# Mutating a minibinder against a Dictyoglomus sigma factor

The target is the sigma-24 subunit of RNA polymerase (ECF subfamily) from Dictyoglomus, or possibly one domain of it.

Target sequence: MSDIISYFQVYGEKIYRYLRKLLREEEAAKDILQETFLRAMKTNIEEKTAKNYLFRIAHNLAIDYLEERNRFLDLDTEDKDEYDPEEIIEKKDIWKLLSPLEKSILILYYQEGYSYEEISEKLNIPLNTLKSHIYRAKKKIYNYLKEEK

Starting design: DERVSRALARFADTVDESIARATPEKARAIREIVHSFLAEVFTTKSTDPEEIVSMIRQYERAIKAAAQ

Predicted structure:
Amino acid sequence: MSDIISYFQVYGEKIYRYLRKLLREEEAAKDILQETFLRAMKTNIEEKTAKNYLFRIAHNLAIDYLEERNRFLDLDTEDKDEYDPEEIIEKKDIWKLLSPLEKSILILYYQEGYSYEEISEKLNIPLNTLKSHIYRAKKKIYNYLKEEK
Amino acid sequence: DERVSRALARFADTVDESIARATPEKARAIREIVHSFLAEVFTTKSTDPEEIVSMIRQYERAIKAAAQ
């Protein structure tokens, strides 16, 4: 059996779960998972780096997708006059404060239980840069929650 | 196994080429075939490289047919 086939069988569910949490959109998560493995099929992947390599592809595709989706929201903003201000504001308002990268890091750290070092390797980000993103994200959340009280 | 790896790489190239030329309707059909391919090939319990290559080629032919 090909190494890439076995890697998908071992890591596919974990990557899919990550994508679902990040994107909050089932069809996009499936599409990005498929693209992740299609891209991996074109390369020879070493076993010891396979998990981080697959996560990095999925992460980059998801970030690109979210950045494109956010640009559509900016051009056709729904925060304008079309929305009734009496509508219930969902917890996703906190989620909107975070950049796609901040969302990814918080999911990996708080929900998937990865260490800072593991996330640094998966996303190919220097450890100090990662800590800065976490600090900034926590500050955004704290300020939002403080204002809501 | 190098035979399976080479077949997978060719399949991925075929998908990219086919989608690049496709109308939106054909691209959607191609993506559905890719979904079926991933579901079948990546859950297979076969260890015979020739069975796996044959399966990959079957889906590759389906991709090309959907693109025409």
């Amino acid at each position: 059996m090909s190494d890439i086939i076995s890697y998908f069988q071992v890591y596919g569910e974990k990557i899919y779960r990550y994508l679902r949490k990040l994107l909050r959109e089932e069809e996009a998560a499936k599409d990005i998972l498929q693209e992740t493995f299609l891209r991996a099929m074109k390369t020879n992947i070493e076993e010891k780096t396979a998990k981080n390599y697959l996560f990095r592809i999925a992460h980059n595709l998801a970030i690109d997708y979210l950045e494109e989706r956010n640009r559509f929201l900016d051009l056709d903003t729904e925060d304008k006059d079309e929305y009734d201000p009496e509508e219930i504001i969902e917890k996703k308002d906190i989620w909107k404060l975070l950049s796609p990268l901040e969302k990814s890091i918080l999911i990996l750290y708080y929900q998937e239980g990865y260490s800072y070092e593991e996330i640094s390797e998966k996303l190919n980000i220097p450890l100090n840069t990662l800590k800065s993103h976490i600090y900034r994200a926590k500050k955004k959340i704290y300020n939002y929650l403080k204002e809501e009280k | 196994d190098e035979r399976v790896s080479r077949a997978l790489a060719r399949f991925a190239d075929t998908v990219d080429e086919s989608i690049a030329r496709a109308t939106p309707e054909k691209a959607r059909a191609i993506r559905e075939i890719v979904h079926s391919f991933l579901a079948e090939v990546f859950t297979t319990k076969s260890t015979d490289p020739e069975e796996i290559v044959s399966m990959i080629r079957q889906y590759e032919r389906a991709i090309k047919a959907a693109a025409q």

The starting design is a helical minibinder of 68 residues with no reliably predicted position on the target. All structures here are computed, and every verdict on binding comes from a predicted interface score, not a measurement. Each variant is made from the best design so far, the template, and compared with it. Residues belong to the binder unless marked as the target's.

## I19R

What happens when I19 in helix 1, with no dependable contacts in the starting design, becomes arginine?

Predicted affinity rises, and this variant becomes the template. R19 forms a salt bridge with target E35, a charge pairing that probably helps settle the binder in one orientation.

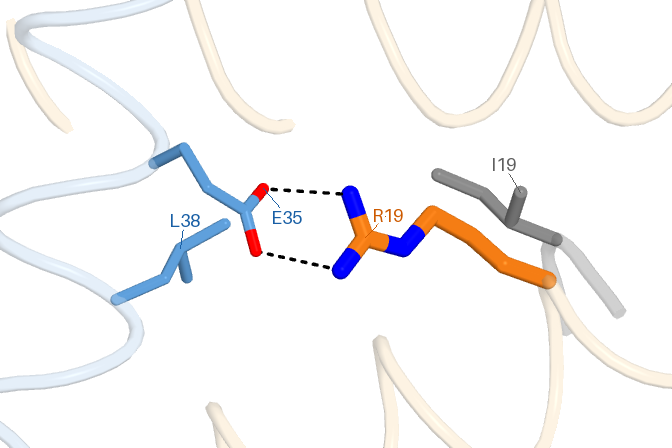
I19R beside target E35 and L38, with the old side chain gray, the new one orange and target residues blue. The close-ups each come from a single predicted structure, whose polar contacts are dashed; the text counts only contacts that most of the models share.

## L8I

L8 in helix 1 rests against target I5 and M41. How does its isomer isoleucine compare?

The variant is predicted to bind far more weakly. It can no longer be placed reliably, perhaps because isoleucine branches next to the backbone and suits both the helix and this hydrophobic patch less well.

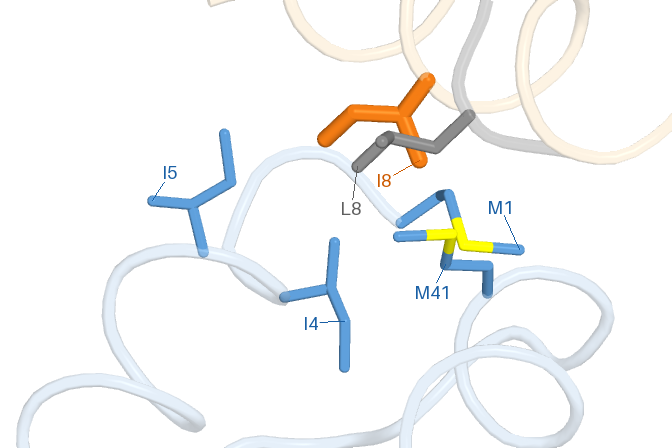
L8I with target M1, I4, I5 and M41.

## R31K

R31 in helix 2 forms salt bridges with target E27 and D31. What does lysine do here?

The variant is superior by the score, and K31 joins the template. Lysine keeps the bridge to target D31 and adds a backbone hydrogen bond with target Q34. Farther along, V41 gains a backbone hydrogen bond with target Q9, while F42 leaves target I5 and M41. The benefit may come from the whole helix reseating.

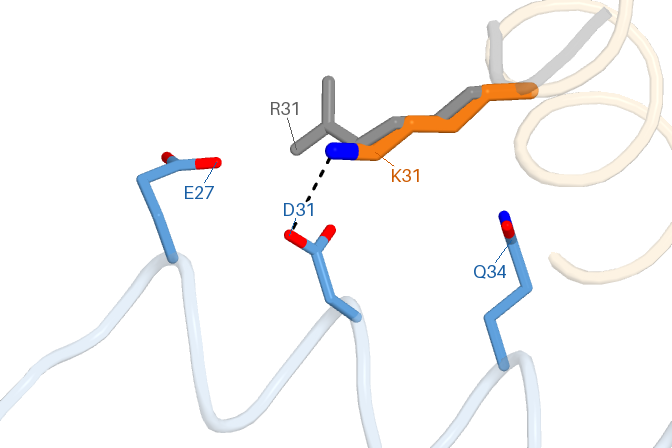
R31K with target E27, D31 and Q34.

## D13E and V15G

In helix 1, D13 grazes target K42 and V15 lies against target L38. What if they become glutamate and glycine?

Predicted affinity falls sharply, and the binder's placement becomes uncertain. Glycine removes a hydrophobic side chain and tends to destabilize helices, making it the likelier cause, though neither mutation is tested alone.

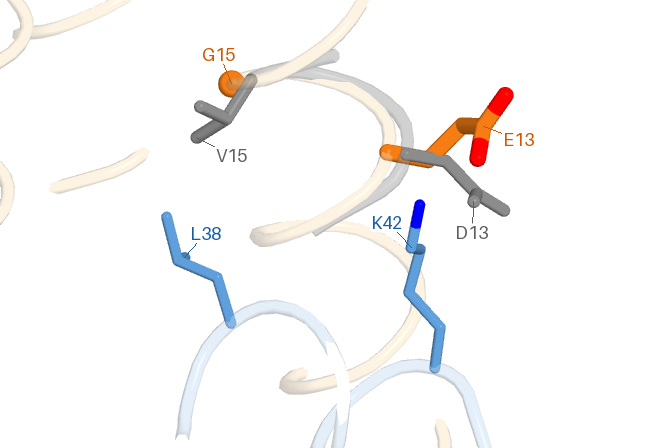
D13E and V15G with target L38 and K42.

## A9V and F42R

A9 in helix 1 brushes target M41 and K42, while F42 in helix 2 meets target F8. How do valine at 9 and arginine at 42 fare?

Predicted affinity is about unchanged, so the template stays. Both new residues keep the old contacts, and V41 gains one with target F8. Position 42 apparently does not need an aromatic ring.

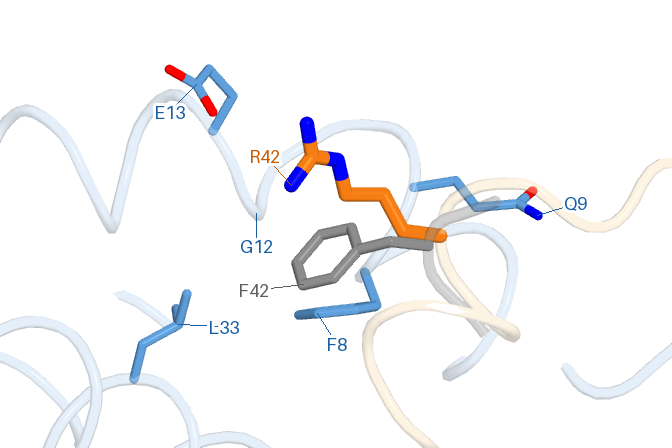
F42R with target F8, Q9, G12, E13 and L33.

## L38W

The binder's L38, in helix 2, sits against target F8 and Q34. What comes of enlarging it to tryptophan?

The result is far inferior by the score. W38 additionally reaches target F37 and M41, and H35 gains a hydrogen bond to target Q34. However, V34 loses target L38, and V41 loses its backbone hydrogen bond with target Q9. The large ring probably wins its contacts by displacing its neighbors.

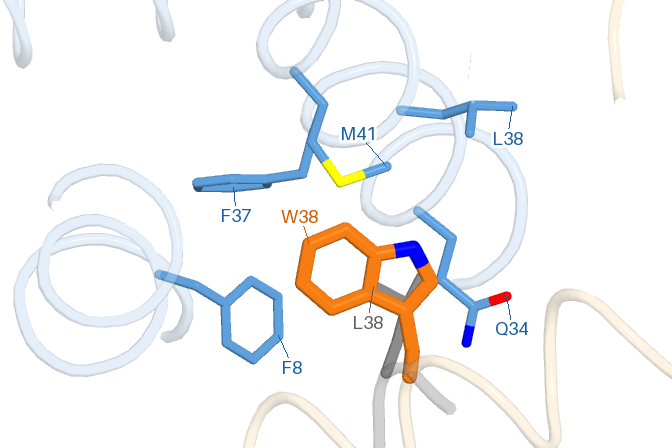
L38W with target F8, Q34, F37, L38 and M41.

## F11Q

F11 in helix 1 leans on target L38. What follows a change to glutamine?

Predicted affinity falls steeply. Q11 contacts target M41 instead, and A12 also reaches that residue. A polar amide is probably a poor replacement for a ring covering the target's leucine.

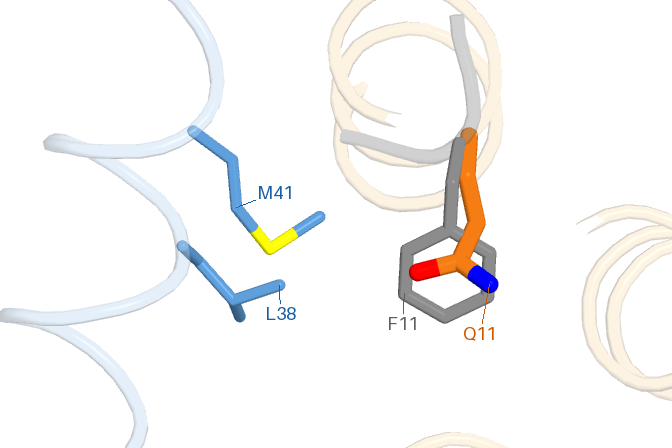
F11Q with target L38 and M41.

## V34Q

V34 in helix 2 touches target Q34 and L38. How does glutamine do in its place?

This variant is predicted to bind more weakly. The new side chain keeps target Q34, but both it and F11 lose target L38. Fresh contacts from A12, H35 and F37 do not compensate, suggesting that hydrophobic cover for that leucine matters more.

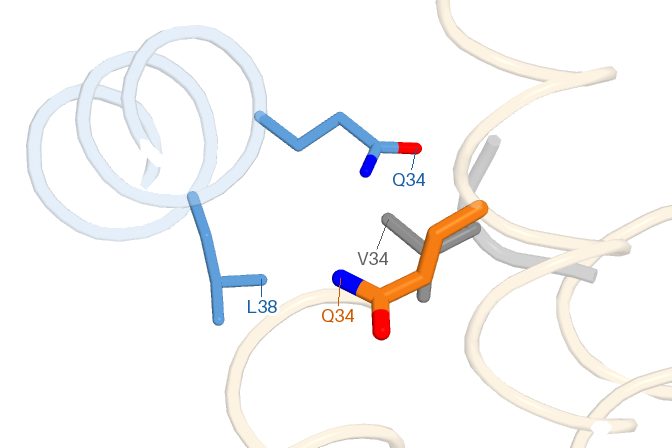
V34Q with target Q34 and L38.

## V41Y

V41 in helix 2 contacts target I5 and has a backbone hydrogen bond with target Q9. What is the effect of tyrosine?

There is a large fall in predicted affinity. Y41 still meets target I5, but it and the loop residue T44 both lose their backbone hydrogen bonds with target Q9. The ring may hold this end of the helix away from the target.

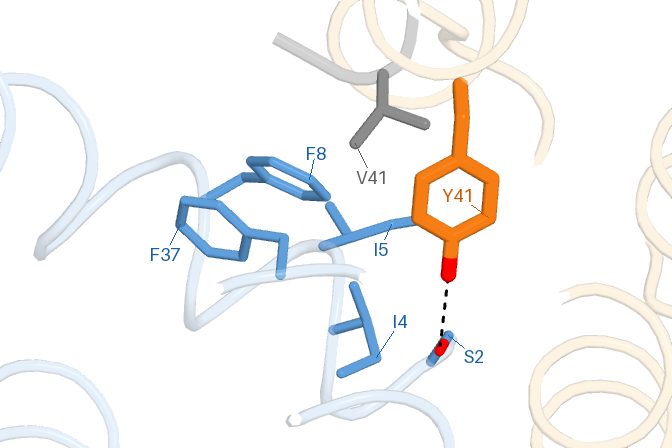
V41Y with target S2, I4, I5, F8 and F37.

## D16E

D16 in helix 1 forms a salt bridge with target K42. Does lengthening it to glutamate matter?

The two designs are about level by the score, and D16 stays. E16 makes the same bridge, so the flexible lysine seems to accommodate either length.

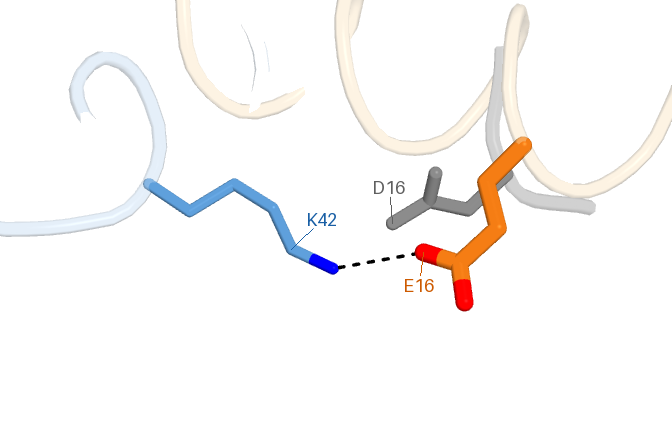
D16E with target K42.

## R19M

R19 pairs with target E35. What happens with methionine there?

The variant is predicted to bind much more weakly. M19 finds no lasting partner, although H35 gains a hydrogen bond to target Q34. A long side chain without the positive charge appears insufficient.

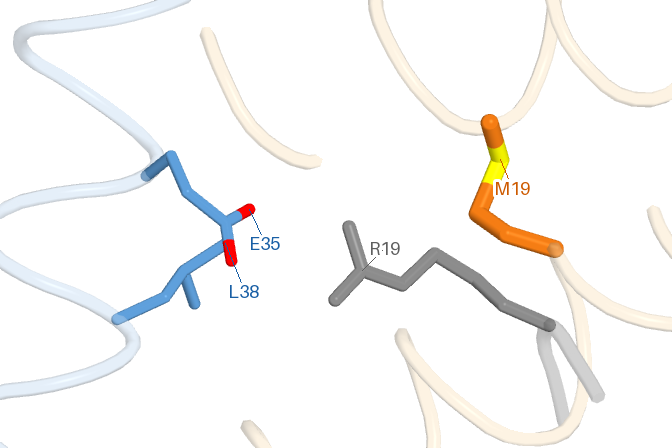
R19M with target E35 and L38.

## F11N and K31L

F11 covers target L38, while K31 bonds with target D31 and Q34. What if they become asparagine and leucine, respectively?

Predicted affinity falls a long way, leaving no trustworthy binding arrangement. Removing a hydrophobic ring and a salt bridge could each do harm, and their shares cannot be separated.

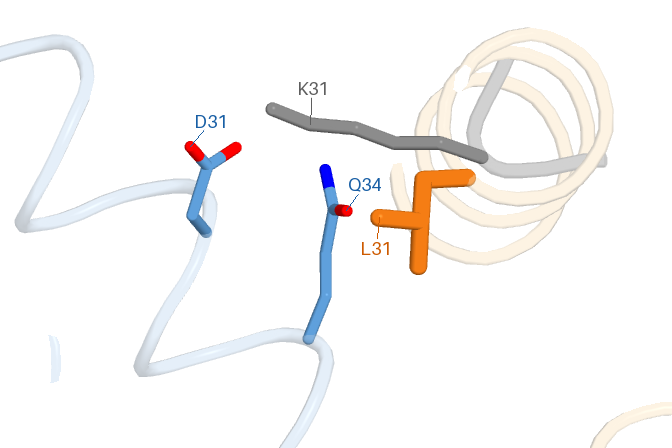
K31L with target D31 and Q34.

## H35S

H35 in helix 2 makes only glancing contact with target Q34. How does serine compare?

Predicted affinity holds roughly steady, and the template is kept. S35 touches the same residue just as lightly, and A12 gains contact with target M41. The histidine ring seems to contribute little.

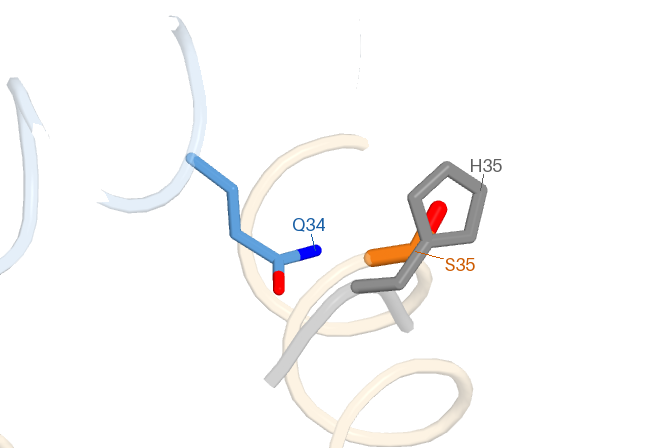
H35S with target Q34.

## L8V

What comes of shortening L8, which lies against target I5 and M41, to valine?

The variant is inferior by the score. V8 keeps both partners and adds target I4, while V4 reaches target D3, so the contacts do not explain the loss. Valine shares isoleucine's branching near the backbone, which may be the common drawback.

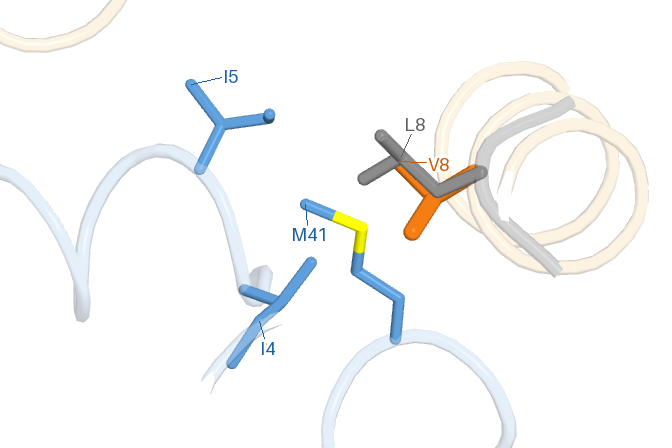
L8V with target I4, I5 and M41.

## R19A

How does the design respond when R19, the partner of target E35, becomes alanine?

Predicted affinity falls heavily, and the binder has no well-defined position. With isoleucine, methionine and alanine all trailing arginine, the salt bridge looks like an anchor.

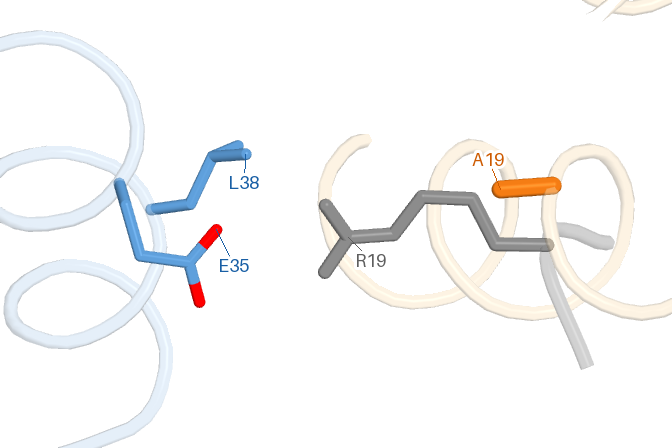
R19A with target E35 and L38.

## V4I

V4, early in helix 1, skims target I5. What does isoleucine change?

The variant is predicted to bind about as tightly as the template and is not carried forward. The new side chain meets target M1, a loop residue at the chain's tip that may be too mobile to offer much.

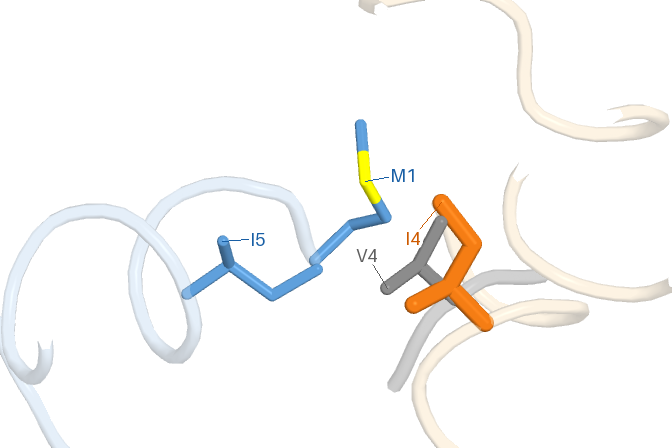
V4I with target M1 and I5.

## H35R and V41A

H35 lightly touches target Q34, and V41 engages target I5 and Q9. What happens with arginine at 35 and alanine at 41?

Predicted affinity rises, and both mutations enter the template. R35 forms salt bridges with target E27 and D31 and lies along target K30. A41 preserves valine's contacts, and A12 gains target M41. The new bridges are a plausible cause, but neither mutation is tested alone.

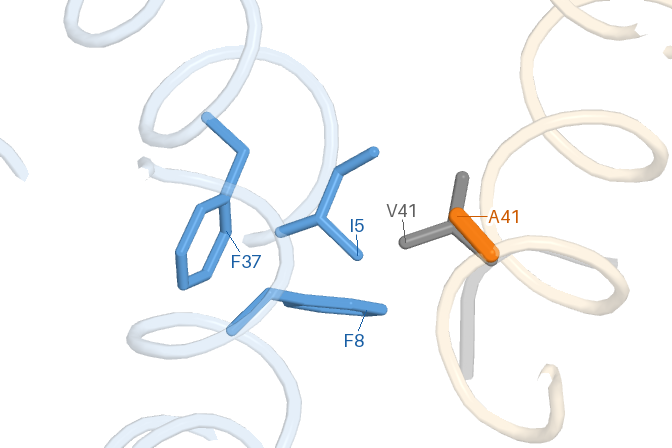
V41A with target I5, F8 and F37.

## F42D

F42 now rests against target F8 and Q9. How does aspartate fare there?

The variant is predicted to bind more tightly and becomes the template. D42 retains only the contact with target F8, so its contacts do not explain the gain. A small polar residue may suit this edge of the interface.

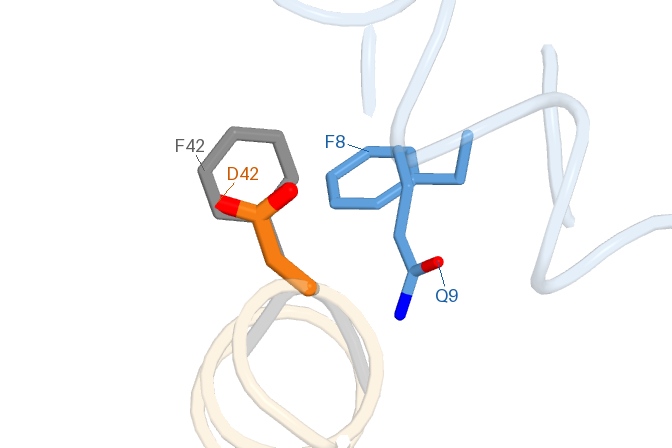
F42D with target F8 and Q9.

## The final design and what the target wants

The best design carries I19R, R31K, H35R, V41A and F42D. It is predicted to bind far more tightly than the start, with a confidently modelled interface.

Final sequence: DERVSRALARFADTVDESRARATPEKARAIKEIVRSFLAEADTTKSTDPEEIVSMIRQYERAIKAAAQ

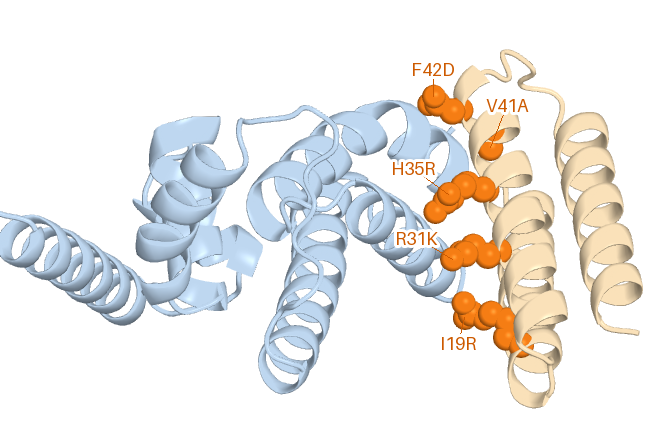
The final complex, with the target pale blue, the binder pale orange and side chains that differ from the start as orange spheres.

The predictions favor positive side chains facing the target's acidic residues: R19 for target E35, K31 for target D31, and probably R35 for target E27 and D31. Acidic D13 and D16 pair with target K42, and either acid serves at 16.

They also favor closely fitted hydrophobic residues: L8 against target I5 and M41, the binder's L38 against target F8 and Q34, and F11, V34 and probably V15 around target L38. A small side chain at 41, alanine or valine, preserves the backbone hydrogen bonds with target Q9. Aspartate is preferred to phenylalanine at 42.

The changes to avoid, by these predictions, are uncharged residues at 19, isoleucine or valine at 8, polar amides at 11 or 34, bulky rings at 38 or 41, and probably glycine at 15. Extra contacts appear to be worth little when they cost the cover over target L38 or the bonds with target Q9.